Student: How does a minibinder grip a site that mixes exposed nonpolar side chains, charged groups and loop backbone able to form hydrogen bonds? That is the problem posed by this bacterial glutaredoxin domain-containing protein.

The target sequence: MNANHELALYYRPTCPFCIKVLDFIDRKSVTIPLIDISLDRDAAATLIEVGGKQQVPCLFIDGKPLYESSDIISWIDEHLCR

The starting binder, 93 residues long: SLSKEEVKEAIEEMKKEFPDEYKLNISFEMDKEENILELYADIEIPEELKPEAIKRVLKVGEYLLKKAPEWRIYIPLILKETGEEIVFEIFNN

Folding the sequences together gives this model.
């Protein structure tokens, strides 16, 4: 459980930018709940409805979407890594 | 090399081929270090026109690949009826 935030990373296994984020959190031993939109129809709908677009990766931070793999990595590094 | 401005311009030129009443939400992410571009298309048009819209999005990818032949372009498409995903990958040998 991440101490200060409710997190969910929406991703697709075949997405190269998602793989970049997944590799980063693995290297840093960070655990974030993962939601595979290719397997979960409701999650894909939620991403579009709440996030505003079907783009992945998308990190929901306390229900607010953060897009762009580089920005997601920077946020995780700053808030969950030292 | 491919720039964000070139990608935006190609998308806007393709969108002019459709009536203004149809919604074509196209976003993208690119990595200049890895030469990767991913185009995300949310197409709000009648089902009978979706094959043509998809062809036009793929044509954007092919056009951009001609300008930047070292790149690899991904175009994920989600079939709204089933939620299934098809990912087109466009690149040169």
């Amino acid at each position: 459980m991440n101490a200060n935030h409710e997190l969910a990373l929406y991703y697709r296994p075949t997405c190269p930018f998602c793989i970049k984020v997944l590799d980063f959190i693995d290297r840093k031993s960070v655990t974030i709940p993962l939601i595979d939109i290719s397997l979960d129809r409701d999650a894909a709908a939620t991403l579009i409805e709440v996030g505003g677009k079907q783009q992945v990766p998308c990190l929901f931070i306390d229900g607010k979407p953060l897009y762009e793999s580089s920005d997601i990595i920077s946020w995780i590094d700053e808030h969950l890594c030292r | 090399s491919l720039s964000k401005e070139e990608v935006k311009e190609a998308i806007e030129e393709m969108k002019k081929e459709f009536p203004d009443e149809y919604k074509l939400n196209i976003s993208f992410e690119m990595d200049k270090e890895e030469n990767i571009l991913e185009l995300y298309a949310d197409i709000e048009i009648p089902e009978e026109l979706k094959p043509e819209a998809i062809k036009r999005v793929l044509k954007v990818g092919e056009y951009l690949l001609k300008k930047a032949p070292e790149w690899r372009i991904y175009i994920p498409l989600i079939l709204k009826e089933t939620g299934e995903e098809i990912v087109f990958e466009i690149f040169n040998n």

Tutor: It has to cover the nonpolar surface while finding partners for any polar groups it buries. None of these binders has been made or assayed, so all structures and outcomes are predictions. Each candidate carries one substitution in the template, meaning the best design so far.

Student: For binding, is E29->A an improvement or a regression?

Tutor: A predicted regression. E29, on the binder's first strand, lies against target F17 and E68 and hydrogen-bonds to target S69, including its backbone. Alanine's side chain cannot make those bonds, which may be why no reliable binding pose emerges.

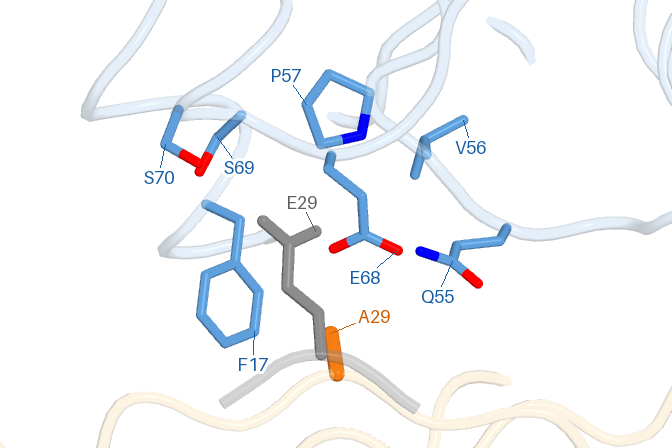
E29->A near target F17, E68 and S69, with the old side chain gray, the new one orange and target residues blue. Dashes in these pictures mark polar contacts in a single prediction; the description keeps to bonds found in a majority of the models.

Student: What is the expected effect of D20->E?

Tutor: Essentially none, so the template stays. Neither acid keeps a steady contact with the target from this binder loop.

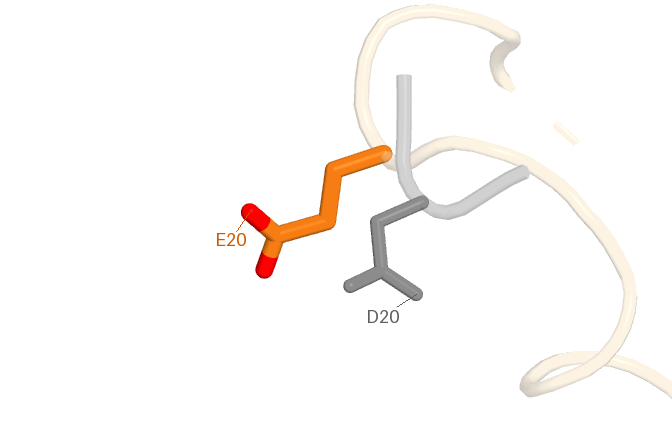
D20->E, with no target residue near enough to draw.

Student: True or false: I36->Y weakens binding.

Tutor: True, as modelled. I36, on the binder's second strand, rests on the nonpolar rings of target P16 and F17. With tyrosine the placement becomes uncertain, perhaps because the larger side chain does not fit there.

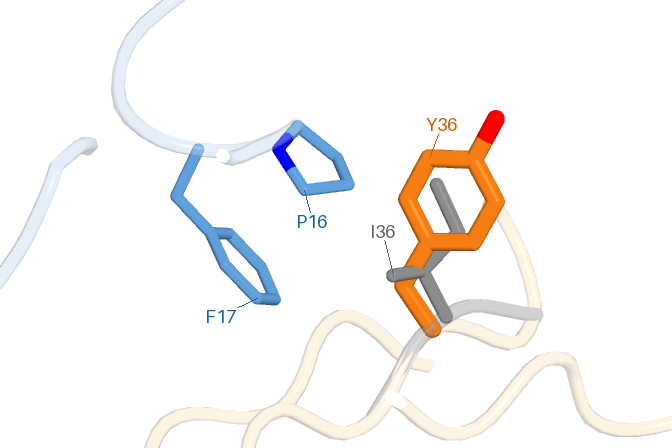
I36->Y beside target P16 and F17.

Student: Is E38->L a step forward or back?

Tutor: A step back, by prediction. Binder E38, also on the second strand, forms a salt bridge with target R12 and contacts C15 and F17. Leucine offers nonpolar surface but no charge, and the candidate finds no convincing pose.

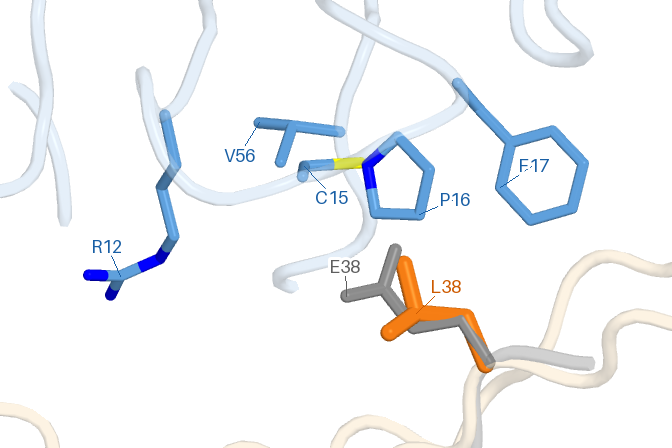
E38->L among target R12, C15 and F17.

Student: What should S27->N do to binding?

Tutor: It is expected to make little difference, and serine stays. This first-strand position trades a hydrogen bond to target Q55 for contact with target K53, plausibly an even exchange.

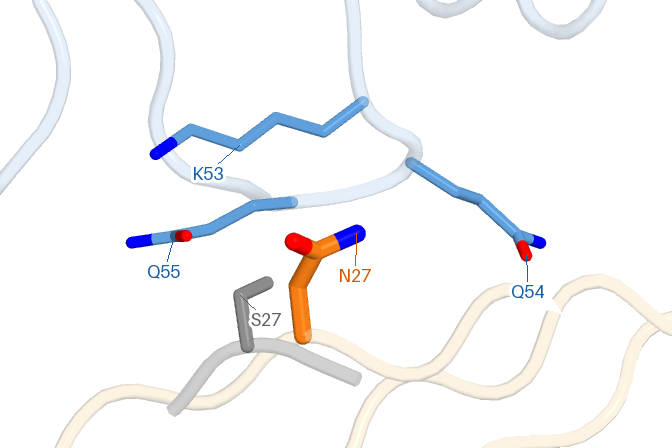
S27->N near target K53, Q54 and Q55.

Student: True or false: E38->D makes a weaker binder.

Tutor: True, it is predicted to be weaker, with no dependable pose. Aspartate keeps the charge but is one carbon shorter. Since leucine also falls short, the pocket of target R12, C15 and F17 seems to need both glutamate's reach and its polar end.

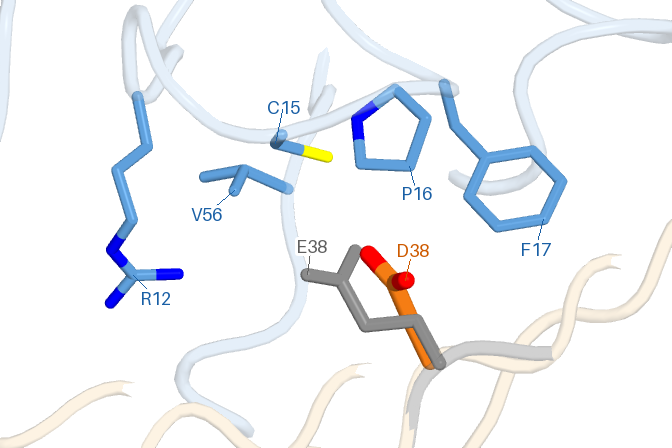
E38->D among target R12, C15 and F17.

Student: Does G83->E improve on the template or fall behind it?

Tutor: It is a large predicted improvement and becomes the template. Glycine, on the binder's fourth strand, only grazes target R41, whereas glutamate lies against it. Their opposite charges may help, although no salt bridge appears. Elsewhere, binder Y40 gains contact with target Q54, and binder P76 gains a backbone hydrogen bond to it, while binder T82 loses its backbone bond to R41.

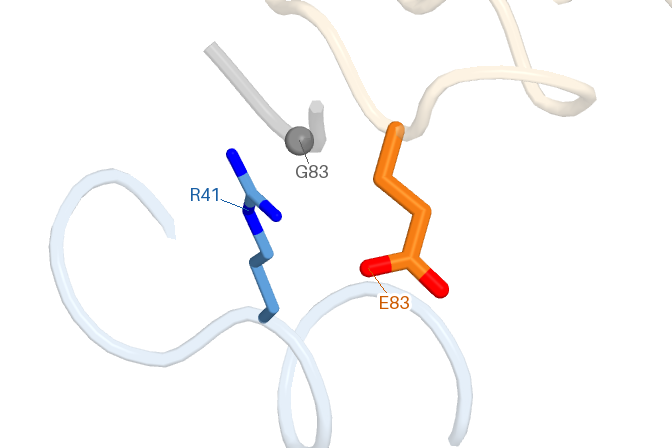
G83->E beside target R41.

Student: What effect is expected from Y74->R?

Tutor: Much weaker predicted binding. Y74, on the binder's third strand, sits against target P16, and aromatic faces pair well with proline rings. Arginine substitutes a flexible, charged chain, which may explain why the pose becomes doubtful.

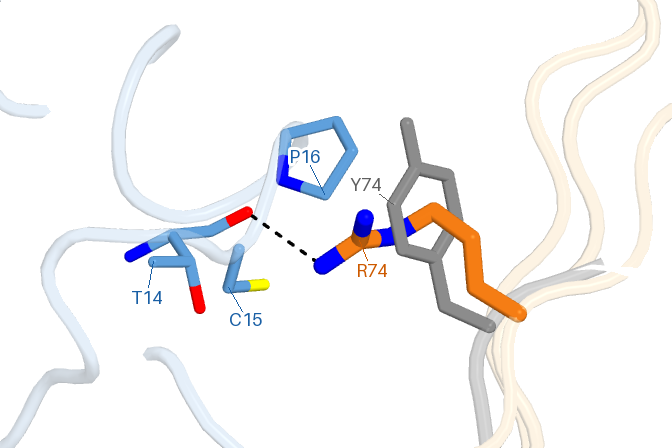
Y74->R near target T14, C15 and P16.

Student: True or false: E83->V weakens binding.

Tutor: True, and the computed drop is large. Binder E83 leans on target R41, while the valine candidate has no reliable placement. A short, branched, uncharged side chain is probably a poor partner for that arginine.

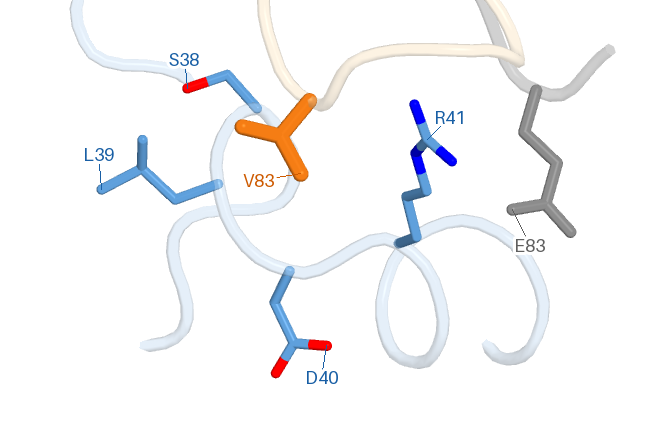
E83->V laid onto the earlier design's pose, near target S38, D40 and R41.

Student: Is E83->Q an improvement or a regression?

Tutor: A large predicted regression. Glutamine still touches target R41, but the hydrogen bonds from binder N25 to target G52 and binder P76 to target Q54 disappear, as does binder E85's contact with target S38. Glutamine is nearly glutamate's shape, so the charge seems to matter.

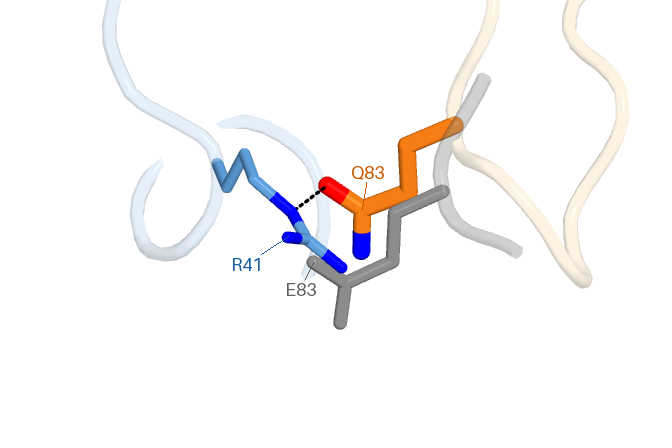
E83->Q beside target R41.

Student: What is E29->D expected to do?

Tutor: It is expected to diminish binding sharply, leaving no trustworthy pose. The shorter acid may be unable to keep binder E29's hydrogen bonds to target S69 and its contact with F17. Alanine lacks that reach too.

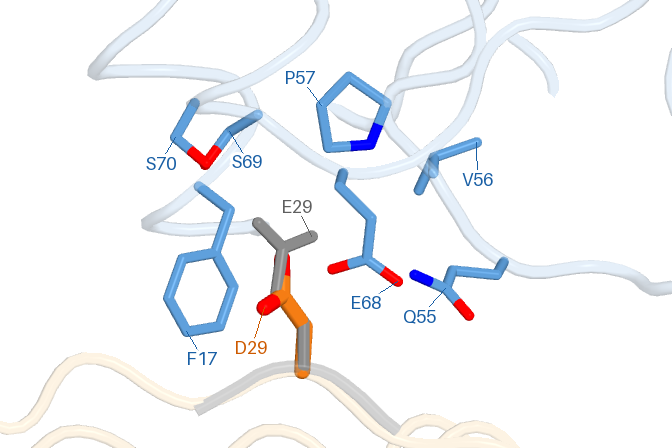
E29->D near target F17, E68 and S69.

Student: True or false: E85->Q makes a weaker binder.

Tutor: False, it is predicted to bind more strongly, and the template now carries both G83->E and E85->Q. On the binder's fourth strand, glutamate contacts target R12 and S38, forming a salt bridge with the arginine. Glutamine instead hydrogen-bonds to the backbone of target I37. An amide can donate a hydrogen bond where a carboxylate cannot, and here that may outweigh the salt bridge.

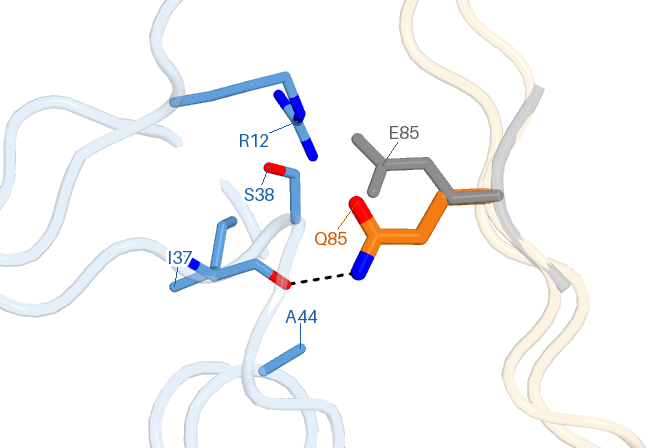
E85->Q among target R12, I37 and S38.

Student: Is I36->V a gain or a loss?

Tutor: Neither; it is modelled as on par, and isoleucine stays. Valine keeps the contacts with target P16 and F17. Together with the tyrosine result, that suggests a compact nonpolar side chain suits this spot.

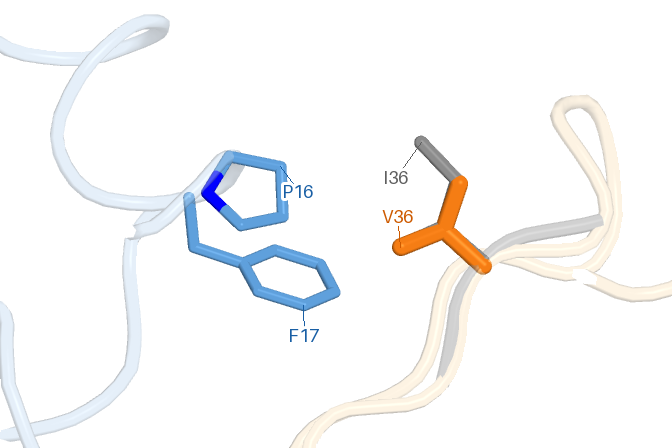
I36->V beside target P16 and F17.

Student: How is Y40->L expected to affect binding?

Tutor: Predicted binding falls steeply. Y40, on the binder's second strand, nestles against target Q54, Q55 and V56 and hydrogen-bonds to the V56 backbone. Leucine gives no convincing pose. It lacks both the ring and the hydroxyl, so their contributions cannot be separated.

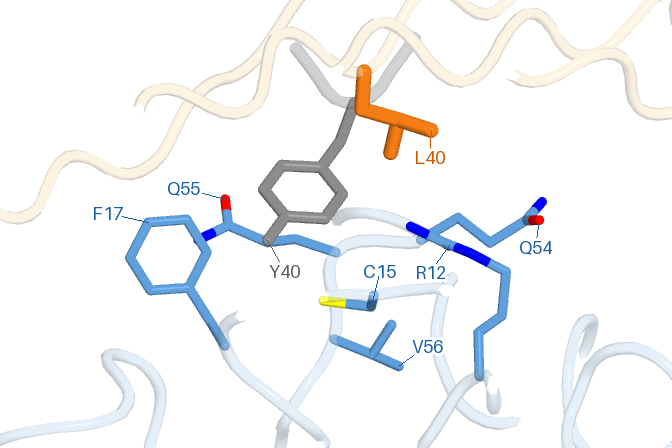
Y40->L near target Q54, Q55 and V56.

Student: True or false: D42->N in the binder weakens binding.

Tutor: True, according to the prediction. This second-strand aspartate touches target I48 and Q54, while asparagine keeps only I48. Binder N25 also loses its bond to the target G52 backbone, and binder K80 loses contact with I48. The contacts do not show why so similar a shape has these effects.

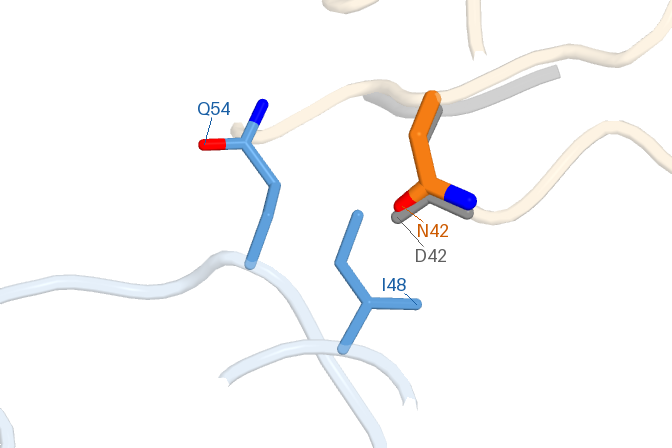
Binder D42->N beside target I48 and Q54.

Student: Is E83->P an improvement or a regression?

Tutor: A large computed regression. Proline only brushes target S38 and R41. Binder E38 gains a salt bridge with target R12, which the current template lacks, but binder D42 and P76 lose their links to target Q54, and binder I78 leaves target I48. Proline removes the charge and may also distort the strand.

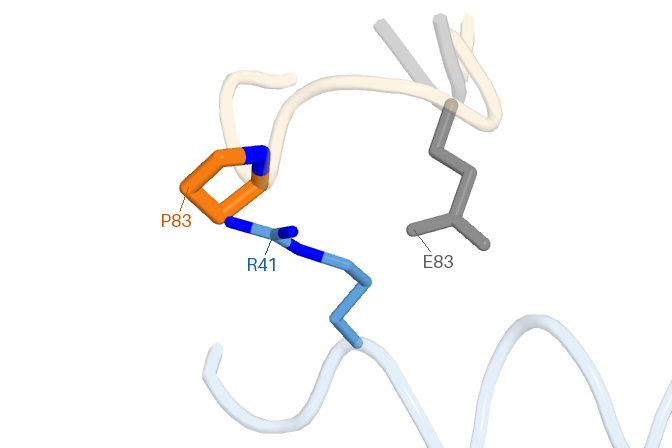
E83->P near target R41, with the old binder laid onto the new pose.

Student: And the expected effect of E83->D?

Tutor: Binding is expected to weaken greatly. Aspartate still touches target R41, and binder E38 again gains the bridge to target R12. However, binder N25, Y40 and D42 lose, respectively, the hydrogen bond to target G52 and the packing against target V56 and I48. Charge alone appears insufficient; glutamate's length may let it meet R41 while the rest of the interface stays seated.

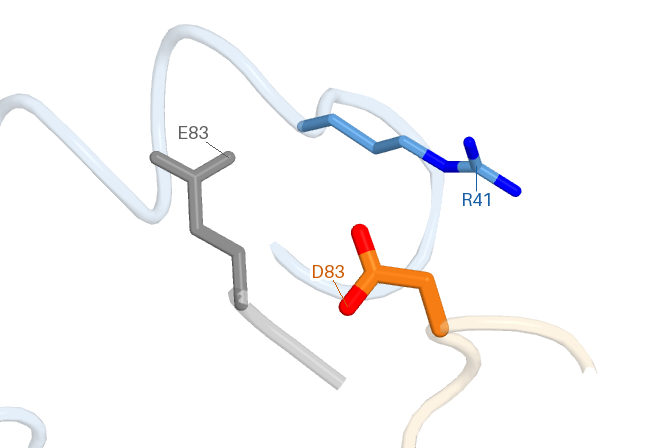
E83->D near target R41, with the old binder laid onto the new pose.

Student: True or false: N25->H makes a weaker binder.

Tutor: False; predicted binding barely shifts, and asparagine stays. N25, on the binder's first strand, hydrogen-bonds to the target G52 backbone, while histidine makes no lasting contact. That bond seems dispensable, so its loss alone probably does not explain the earlier regressions.

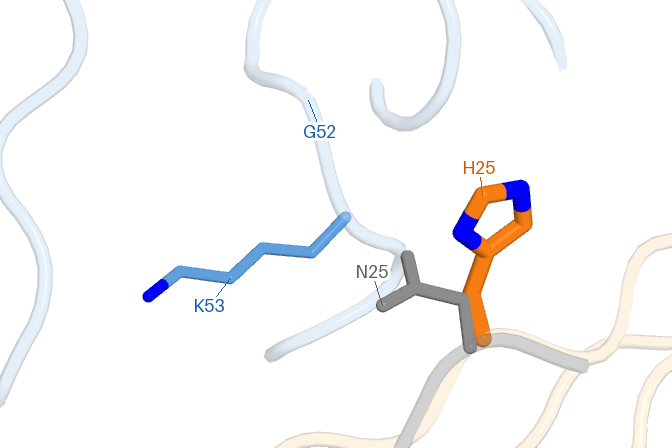
N25->H near target G52 and K53.

Student: Which design comes out best overall?

Tutor: The one carrying G83->E/E85->Q. It is predicted to bind far better than the starting binder, and its interface is modelled with confidence.

Its sequence: SLSKEEVKEAIEEMKKEFPDEYKLNISFEMDKEENILELYADIEIPEELKPEAIKRVLKVGEYLLKKAPEWRIYIPLILKETEEQIVFEIFNN

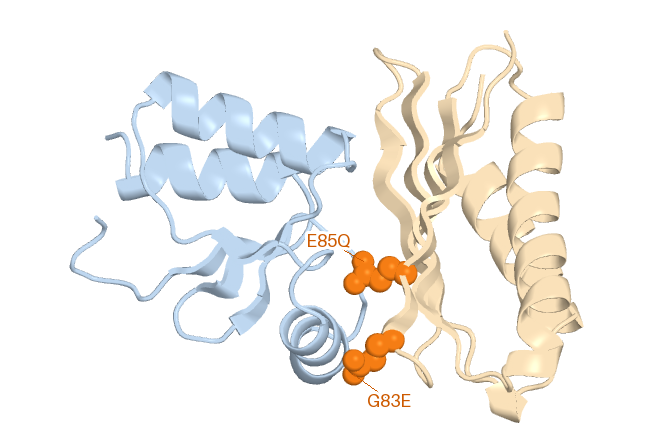
The whole final complex, with the target pale blue, the binder pale orange and the G83->E/E85->Q side chains as orange spheres.

Student: So what does this target want from a binder?

Tutor: The predictions favor nonpolar cover for target P16 and F17, supplied by isoleucine or valine at binder position 36 and, over the proline, tyrosine at 74. Beside that patch they favor full-length glutamates: binder E29 to reach target S69, and binder E38 against target C15 and F17. Along the target loop from Q54 to V56, they favor binder Y40, supported by binder D42 and by backbone hydrogen bonds from binder A41 and P76.

On the binder's fourth strand, they favor glutamate at 83 against target R41, where both charge and length appear to count, and glutamine at 85 to bond with the target I37 backbone. Binder positions 20, 25 and 27 each tolerate the one alternative tried.

The predictions argue against shortening the binder's glutamates at 29, 38 or 83, removing the charge there or at 42, putting a bulky ring at 36, or giving up the tyrosines at 40 and 74. They also caution against choosing by charge alone: an acid is preferred beside target R41, yet at binder position 85 a neutral amide does better than an acid paired with target R12.